Reading changes to a minibinder, mutant by mutant

The target is a tellurite resistance TerB family protein from an unclassified Microcoleus.

Target sequence: MSEQQQSDENLLSQGEPKKPLIFNSLSRAEAFAAIALAAIASDGYFTNTETRTIFLVLSRMKLFEGYSELQIKSVLDNLLQFLKQHGTEAFVNSAKEFLSPELQATAFAVSVDLVLSDGVLHKKEEKFLADLQHVLGVSDETADQLIHAMLIKNRG

Starting binder sequence: SKEEKKEIYKEQLRERGVTDEKVIEEIADKLKDIDDPDERHRTRKRLLVKHGEGEVIPFPGFGPN

Co-folded model of the target and the binder:
Amino acid sequence: MSEQQQSDENLLSQGEPKKPLIFNSLSRAEAFAAIALAAIASDGYFTNTETRTIFLVLSRMKLFEGYSELQIKSVLDNLLQFLKQHGTEAFVNSAKEFLSPELQATAFAVSVDLVLSDGVLHKKEEKFLADLQHVLGVSDETADQLIHAMLIKNRG
Amino acid sequence: SKEEKKEIYKEQLRERGVTDEKVIEEIADKLKDIDDPDERHRTRKRLLVKHGEGEVIPFPGFGPN
């Protein structure tokens, strides 16, 4: 149906090519990094110091074994521009399409860890995690367990 | 003391990769006066972005535009 003239939603209605709304192509690793980036920036800011935080988390994952430090930084720098341009909702919804349900759940778990890295869950971040849970299809039971565990982990 | 806290915060900024010593001094000077760790954390992020060490995300959440 082509009755709506919204640039972003027109891409959705066509279904061809089989790319997400805002990405031409995205590897599973890049899509995962996108979710992590959105999470750490959920308060409305992304500092250059937080690039190090994401880098340390991602570089330890099997998903990123083929990536150099410079490649991970380049991925994050590029993703940040898309996040700024399109906003979190479109960015996350587009990126999730490149992740299996299992990786979507893993991305939620990593996102909870990143959001709670200072040991406190703030209202904006709480709302972000609830919305992310919905978008990634994570059950309430699993989300509650992950949040509880990460609060315990990040307490110290 | 506030002077000891300021030096701690300066070193933490350096460890996190901030290299501009003027930015480090200015941010640490303001952080030393904030006792609440949550307020200090958010203030640090806001000040880093103000000084060109980060980005503002215009629409950082989900919901109505």

Every structure and outcome here is computed by a model, and none has been measured in a binding experiment.

What happens if the starting binder, our current lead, has Gly54 changed to Asp and Pro60 to Val?

Prediction: The mutant is far less likely to bind, and the model cannot place it confidently. In the lead, Gly54 lies in a short strand skimming target Phe46, Thr47 and Asn48, while loop residue Pro60 rests on target Gly44. Asp may crowd the strand, or Val may reshape the loop.

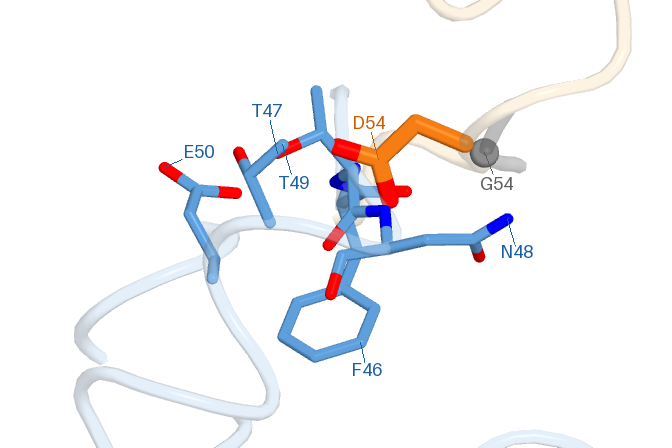
Gly54 to Asp, overlaid on the lead near target Phe46, Thr47 and Asn48, with the old side chain gray, the new one orange and target residues blue. Dashes in these pictures mark polar contacts in a single prediction; the text counts only contacts that most of the models share.

How does the binder respond to Val18 to His, Val56 to Tyr and Gly61 to Ala?

Prediction: Predicted affinity is essentially unchanged, and the lead stays. His18 forms a hydrogen bond to target Thr49, which Val only grazed, but no net benefit follows. Tyr56 lies against target Tyr45 as Val did, and Ala61, like Gly, only brushes target Thr88 and Glu89.

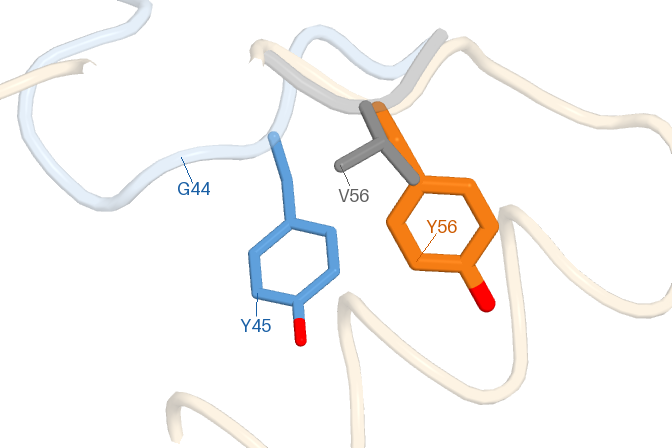
Val56 to Tyr beside target Gly44 and Tyr45.

What would you expect from His41 to Gln, Lys45 to Leu and Glu55 to Lys?

Prediction: Predicted affinity falls steeply, with no reliable complex. Lys45, on the binder's third helix, forms salt bridges with target Asp43 and Glu50 and hydrogen bonds to the backbone of target Ile40 and Tyr45. Leu can do neither. Lys55 also replaces a salt bridge to target Lys84 with like charges, so either change could be costly. His41 has little contact to lose.

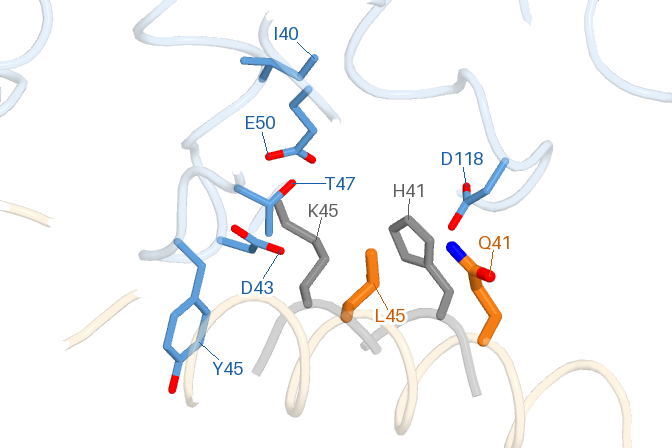
Lys45 to Leu and His41 to Gln, overlaid on the lead near target Asp43, Glu50 and Asp118.

Where do Asp38 to Glu and Leu48 to Lys leave the binder?

Prediction: It is expected to be a weaker binder, so the lead is kept. Glu38 still touches target His122. Lys48 retains Leu's contact with target Thr47 and adds hydrogen bonds to Thr47, Asn48 and Thr49 there. However, binder Lys45 loses its hydrogen bonds to the target backbone, which may outweigh the additions.

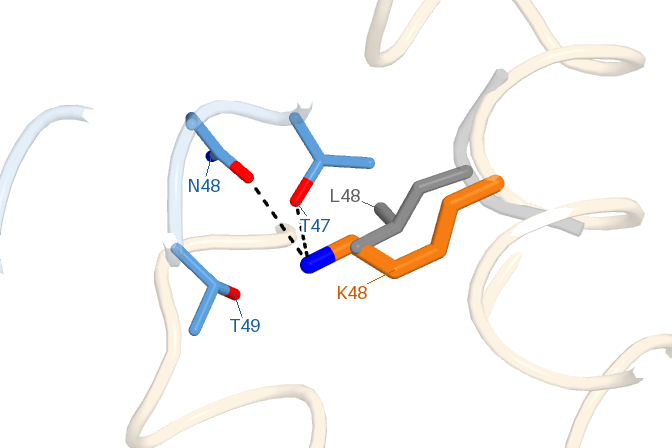
Leu48 to Lys beside target Thr47, Asn48 and Thr49.

Suppose we change Arg16 to Gln, Val49 to Arg and Phe59 to Tyr?

Prediction: Binding becomes much less likely, by the model, which finds no convincing arrangement. In the lead, Arg16 touches target Thr49, Val49 sits against target Tyr45, and Phe59 holds target Thr88 through its backbone. A long, charged Arg may fit poorly in Val's place, though its effect is not isolated.

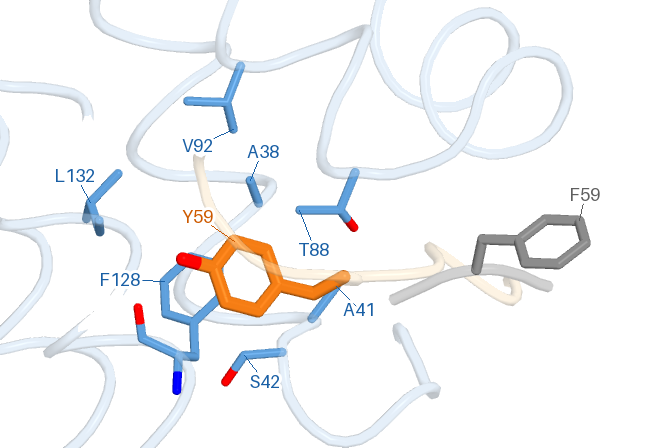
Phe59 to Tyr, overlaid on the lead near target Thr88, Val92 and Phe128.

What about His41 to Tyr, Glu55 to Trp and Val56 to Asp?

Prediction: Predicted affinity is lower, and the changes are dropped. Tyr41 gains contact with target His122 and a hydrogen bond to target Glu125. Trp55 keeps the backbone bond to target Phe46 and covers more surface, but gives up the salt bridge to target Lys84. Asp56 puts a charge against target Tyr45. These last two costs could explain why more contact does not help.

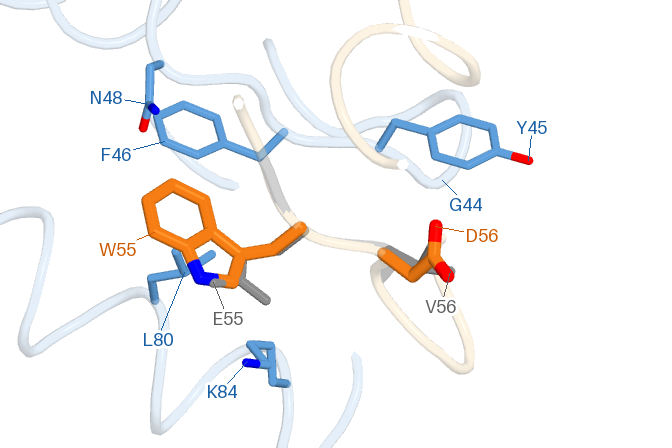
Glu55 to Trp and Val56 to Asp near target Tyr45, Phe46, Leu80 and Lys84.

How do Asp38 to Glu, Val56 to Ala and Pro60 to Met fare together?

Prediction: They are expected to reduce affinity, leaving the lead in place. Met60 reaches beyond target Gly44 to Ala38, Ala41, Ser42 and Leu83, but lacks Pro's backbone bond to target Thr88. Ala56 still meets target Tyr45, while Glu38 loosens contact with target His122. Binder Lys45 again loses its bonds to the target backbone. Both mutants with Glu38 share that loss, although neither isolates it.

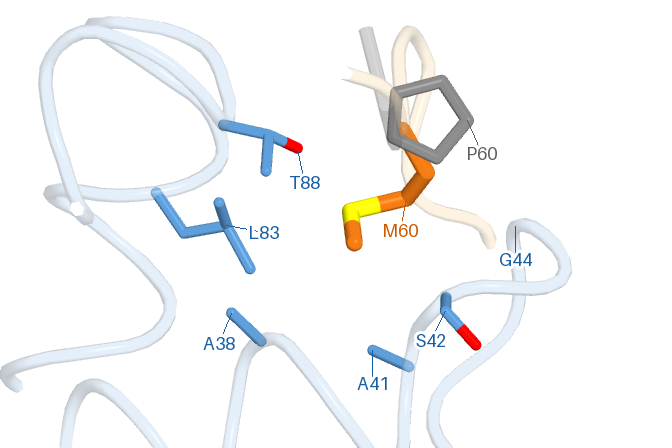
Pro60 to Met among target Ala38, Ala41, Ser42, Gly44 and Leu83.

What follows from Val49 to Lys, Glu55 to Pro and Phe62 to Ile?

Prediction: This is expected to be a far weaker binder, with no dependable placement. Lys49 brings charge to a nonpolar contact with target Tyr45. Pro55 has no backbone NH, which could disrupt strand pairing with target Phe46. Ile62 removes the ring that nestles among target Val92, Phe128, Leu132 and Val135. Any of these might suffice.

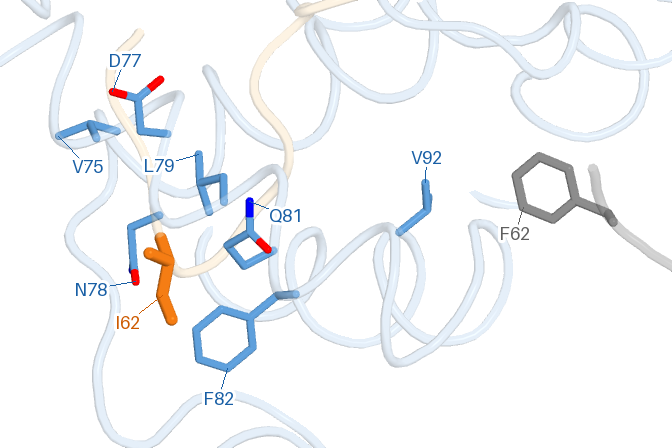
Phe62 to Ile, overlaid on the lead, with target Leu79, Phe82 and Val92.

And if the changes are Val56 to Thr and Phe62 to Asp?

Prediction: Predicted affinity drops sharply, and the position of the binder becomes uncertain. Thr is about the size of the Val that touches target Tyr45. Asp62 is the likelier cause, since it would put a negative charge in a largely hydrophobic site bordered by target Glu89 and Asp131.

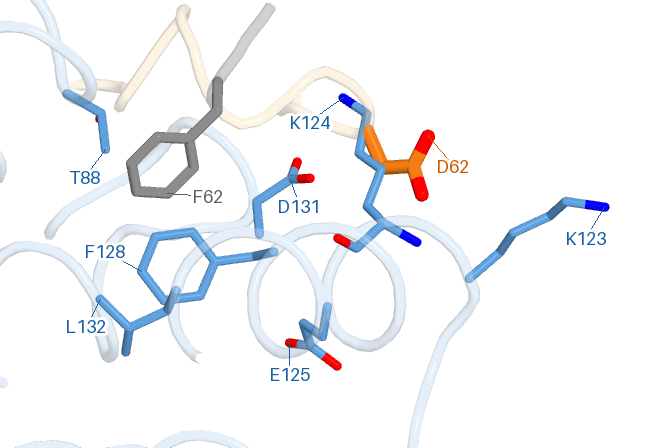
Phe62 to Asp, overlaid on the lead near target Phe128, Asp131 and Leu132.

What do you make of Val49 to Met, Gly54 to Phe and Gly63 to Arg?

Prediction: By the model, the mutant is much less likely to bind, and no trustworthy complex emerges. Met lengthens the side chain facing target Tyr45. Gly54 runs alongside the target's strand, and the backbone of Gly63 bonds to target Glu89. Large side chains might obstruct either close approach.

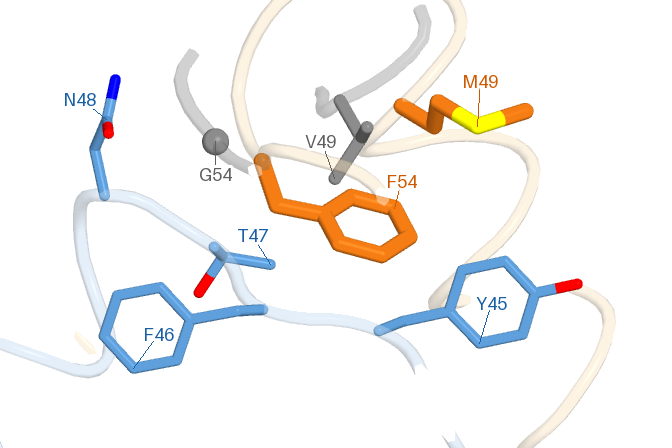
Gly54 to Phe and Val49 to Met near target Tyr45, Phe46, Thr47 and Asn48.

How do Arg16 to Lys and Glu55 to Asn affect the binder?

Prediction: Predicted affinity rises, and this mutant becomes the current lead. Lys16 touches target Thr49 as Arg did. Asn55 keeps the backbone bond to target Phe46 and the contact with target Leu80, and trades the salt bridge with target Lys84 for a hydrogen bond. Binder Phe62 loses contact with target Thr88. The shorter amide may suit the strand edge, but the two changes share the credit.

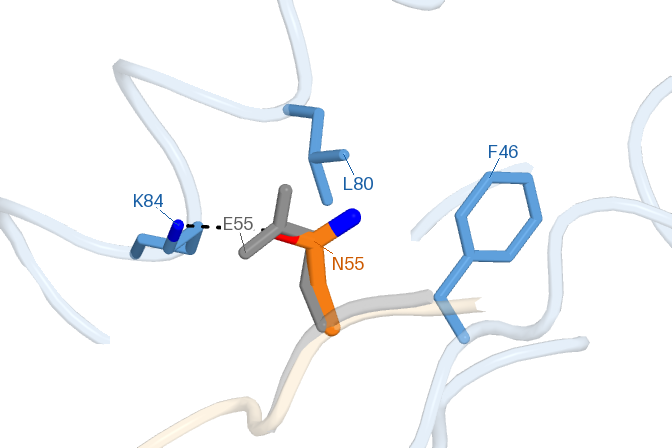
Glu55 to Asn beside target Phe46, Leu80 and Lys84.

From this lead, what do Asp38 to Pro and Phe62 to Ile do?

Prediction: They are expected to reduce affinity greatly, and the model settles on no clear complex. Pro cannot make Asp38's side-chain hydrogen bond to target His122 and could disturb the helix. Ile62 again takes the aromatic ring from its hydrophobic site. Every mutant so far that replaces Phe62 fares very poorly, which suggests the ring matters.

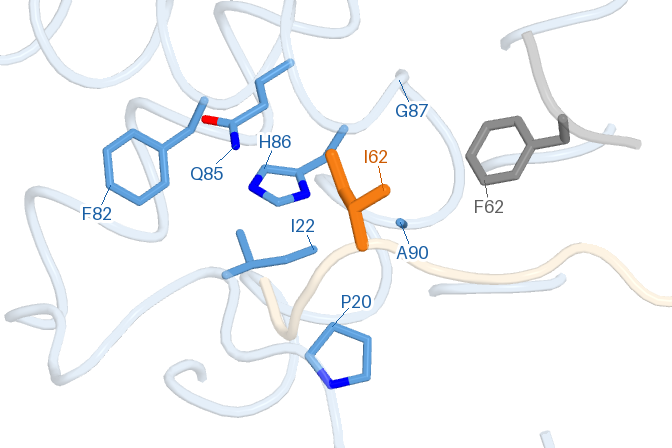
Phe62 to Ile, overlaid on the lead, with target Phe82, His86 and Gly87.

What is the effect of Lys16 to Arg, Arg42 to Leu and Pro60 to Ala?

Prediction: The mutant is expected to be a stronger binder and takes over as the current lead. Arg42 had no lasting target contact, whereas Leu42 lies against target Asp43 and Tyr45, plausibly extending the nonpolar cover over that ring. The restored Arg16 only grazes target Thr49 and Asp118, and Ala60 sits more lightly on target Gly44 than Pro did. Leu42 is an appealing explanation, but it is not tested alone.

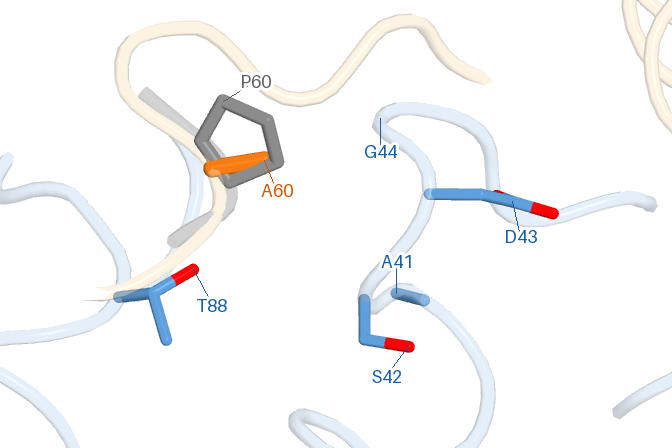
Pro60 to Ala near target Ala41, Ser42, Gly44 and Thr88.

Now, what about Lys45 to Arg with Phe59 to Met?

Prediction: Predicted affinity is lower, so the lead holds. Arg45 reproduces Lys's salt bridges to target Asp43 and Glu50 and its bonds to the target backbone. Met59 keeps the backbone bond to target Thr88 and adds contact with target His86 and Gly87, while binder His41 gains a hydrogen bond to target His122. The contacts do not explain the decline.

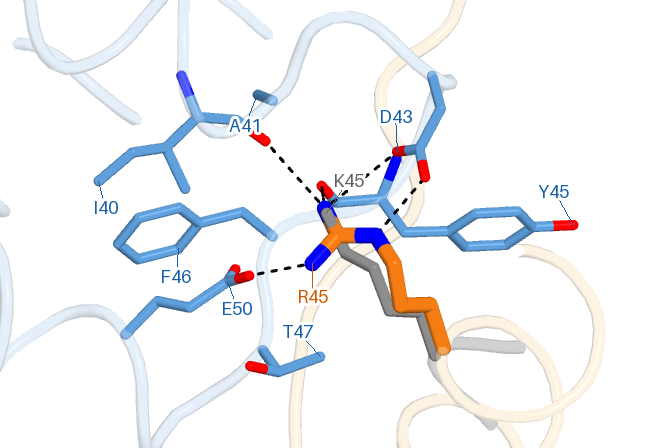
Lys45 to Arg among target Ile40, Asp43, Tyr45 and Glu50.

What if Lys45 to Arg comes with Glu53 to Asp and Gly61 to Leu?

Prediction: Predicted affinity is far lower, and the binder has no secure placement. In the lead, Glu53 and Gly61 use their backbones to bond to target Asn48 and Thr88, respectively. Since Arg45 can keep Lys's contacts, the further damage may come from Asp53 or a bulky Leu61 altering those loops.

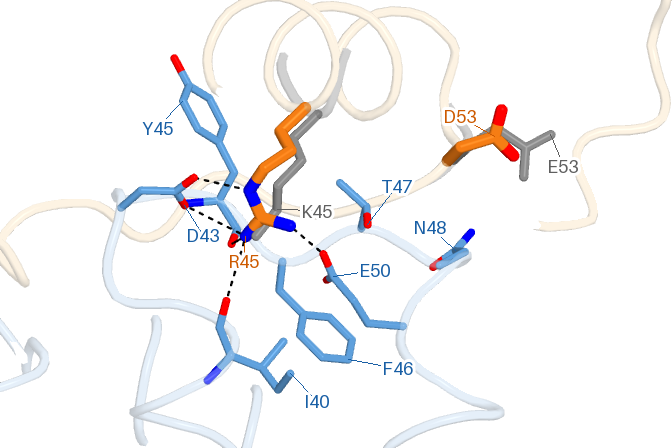
Lys45 to Arg and Glu53 to Asp near target Asp43, Asn48 and Glu50.

How does the interface respond to Glu53 to Leu and Asn55 to Ser?

Prediction: The model makes binding far less likely. Neither new residue keeps a consistent contact with the target, so the backbone bonds to target Asn48 and Phe46 vanish, along with the hydrogen bond to target Lys84. Side chains can evidently influence backbone pairing, though we cannot tell which change is responsible.

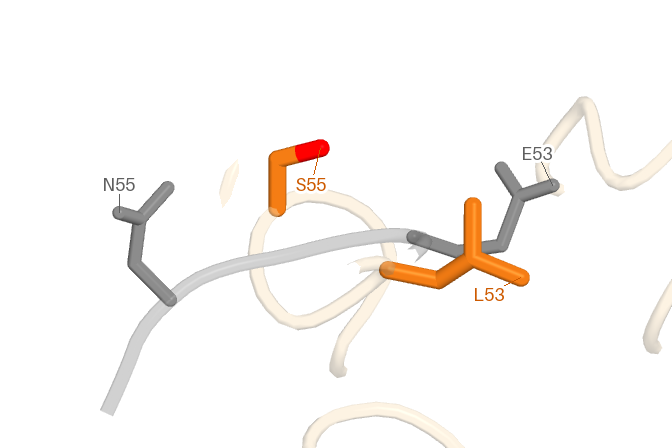
Asn55 to Ser and Glu53 to Leu, with the old binder overlaid and no target residue in view.

What would Val18 to Tyr and Gly54 to Tyr do?

Prediction: A much weaker binder is expected, with no credible bound arrangement. Val18 only skims target Thr49, and His was accommodated there earlier. Suspicion falls on position 54, beside target Phe46, Thr47 and Asn48, where Asp, Phe and Tyr all accompany large predicted losses. There may be room only for Gly.

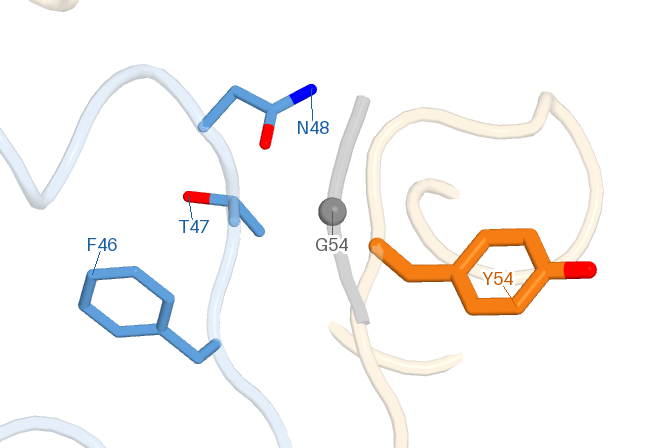
Gly54 to Tyr beside target Phe46, Thr47 and Asn48.

What comes of Asp38 to Ser, Lys45 to Glu and Val56 to Ala?

Prediction: Predicted affinity falls a long way, and the model cannot position the binder reliably. Ser38 and Ala56 shrink side chains that touch target His122 and Tyr45, respectively. Glu45 probably matters most, because it would face target Asp43 and Glu50 with a repelling charge.

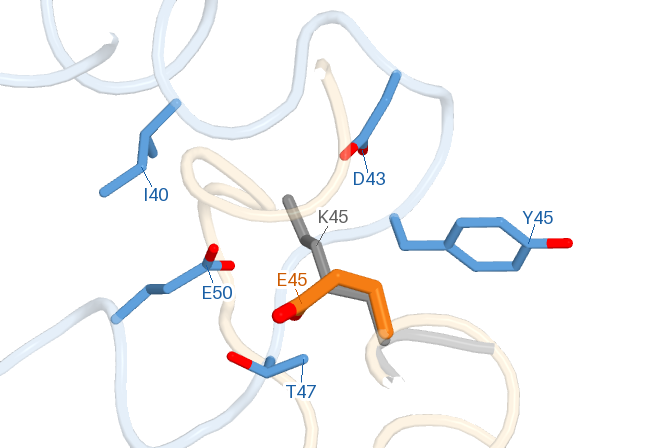
Lys45 to Glu, overlaid on the lead near target Asp43 and Glu50.

What do you expect of Val56 to Pro and Phe59 to Asn?

Prediction: The pair is expected to enhance affinity, and the mutant becomes the current lead. Pro56 touches target Tyr45 more lightly than Val did, and Asn59 keeps the backbone bond to target Thr88. These contacts do not account for the gain. Pro might stiffen the segment in a suitable shape, but that is conjecture.

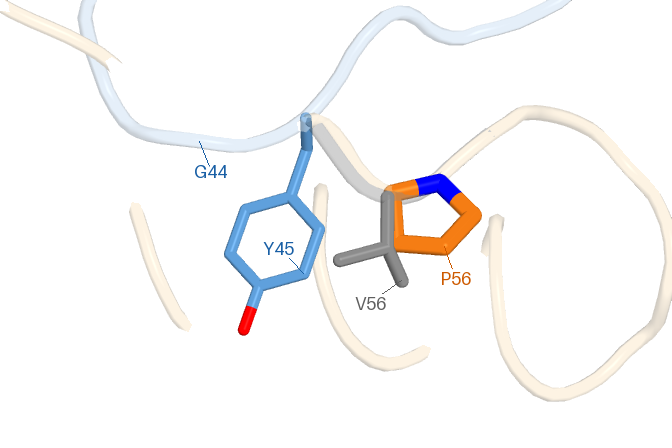
Val56 to Pro beside target Gly44 and Tyr45.

This mutant is the best design overall, with a confidently modelled interface and a far higher predicted affinity than the start. It carries Arg42 to Leu, Glu55 to Asn, Val56 to Pro, Phe59 to Asn and Pro60 to Ala.

Final binder sequence: SKEEKKEIYKEQLRERGVTDEKVIEEIADKLKDIDDPDERHLTRKRLLVKHGEGNPIPNAGFGPN

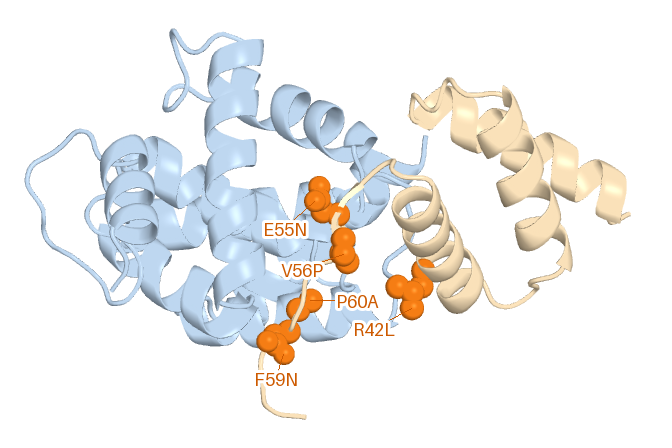
The whole final complex, with the target pale blue, the binder pale orange and side chains that differ from the start as orange spheres.

So what does this target want from a binder? The predictions favor Lys at binder position 45, where one positive side chain meets target Asp43, Glu50 and the neighboring backbone. They favor compact nonpolar residues, Leu42, Val49 and Ile57, around target Tyr45, and the aromatic Phe62 among target Val92, Phe128, Leu132 and Val135. At the rim, binder Asp38 and His41 offer polar contacts to target His122, and Arg16 pairs with target Asp118.

The predictions also favor backbone pairing from binder Glu53, Asn55 and Ile57 to target Asn48, Phe46 and Gly44, with Gly at 54 and an amide at 55 for target Lys84. Binder Asn59, Gly61 and Gly63 continue the backbone bonding to target Thr88 and Glu89, with a small residue at 60. Because the changes all come in groups, these preferences are inferences. The modelled results argue against removing the positive charge at 45, replacing the ring at 62, putting long side chains at 49 or bulk at 54, and adding contacts at the expense of Lys45's hold on the target backbone.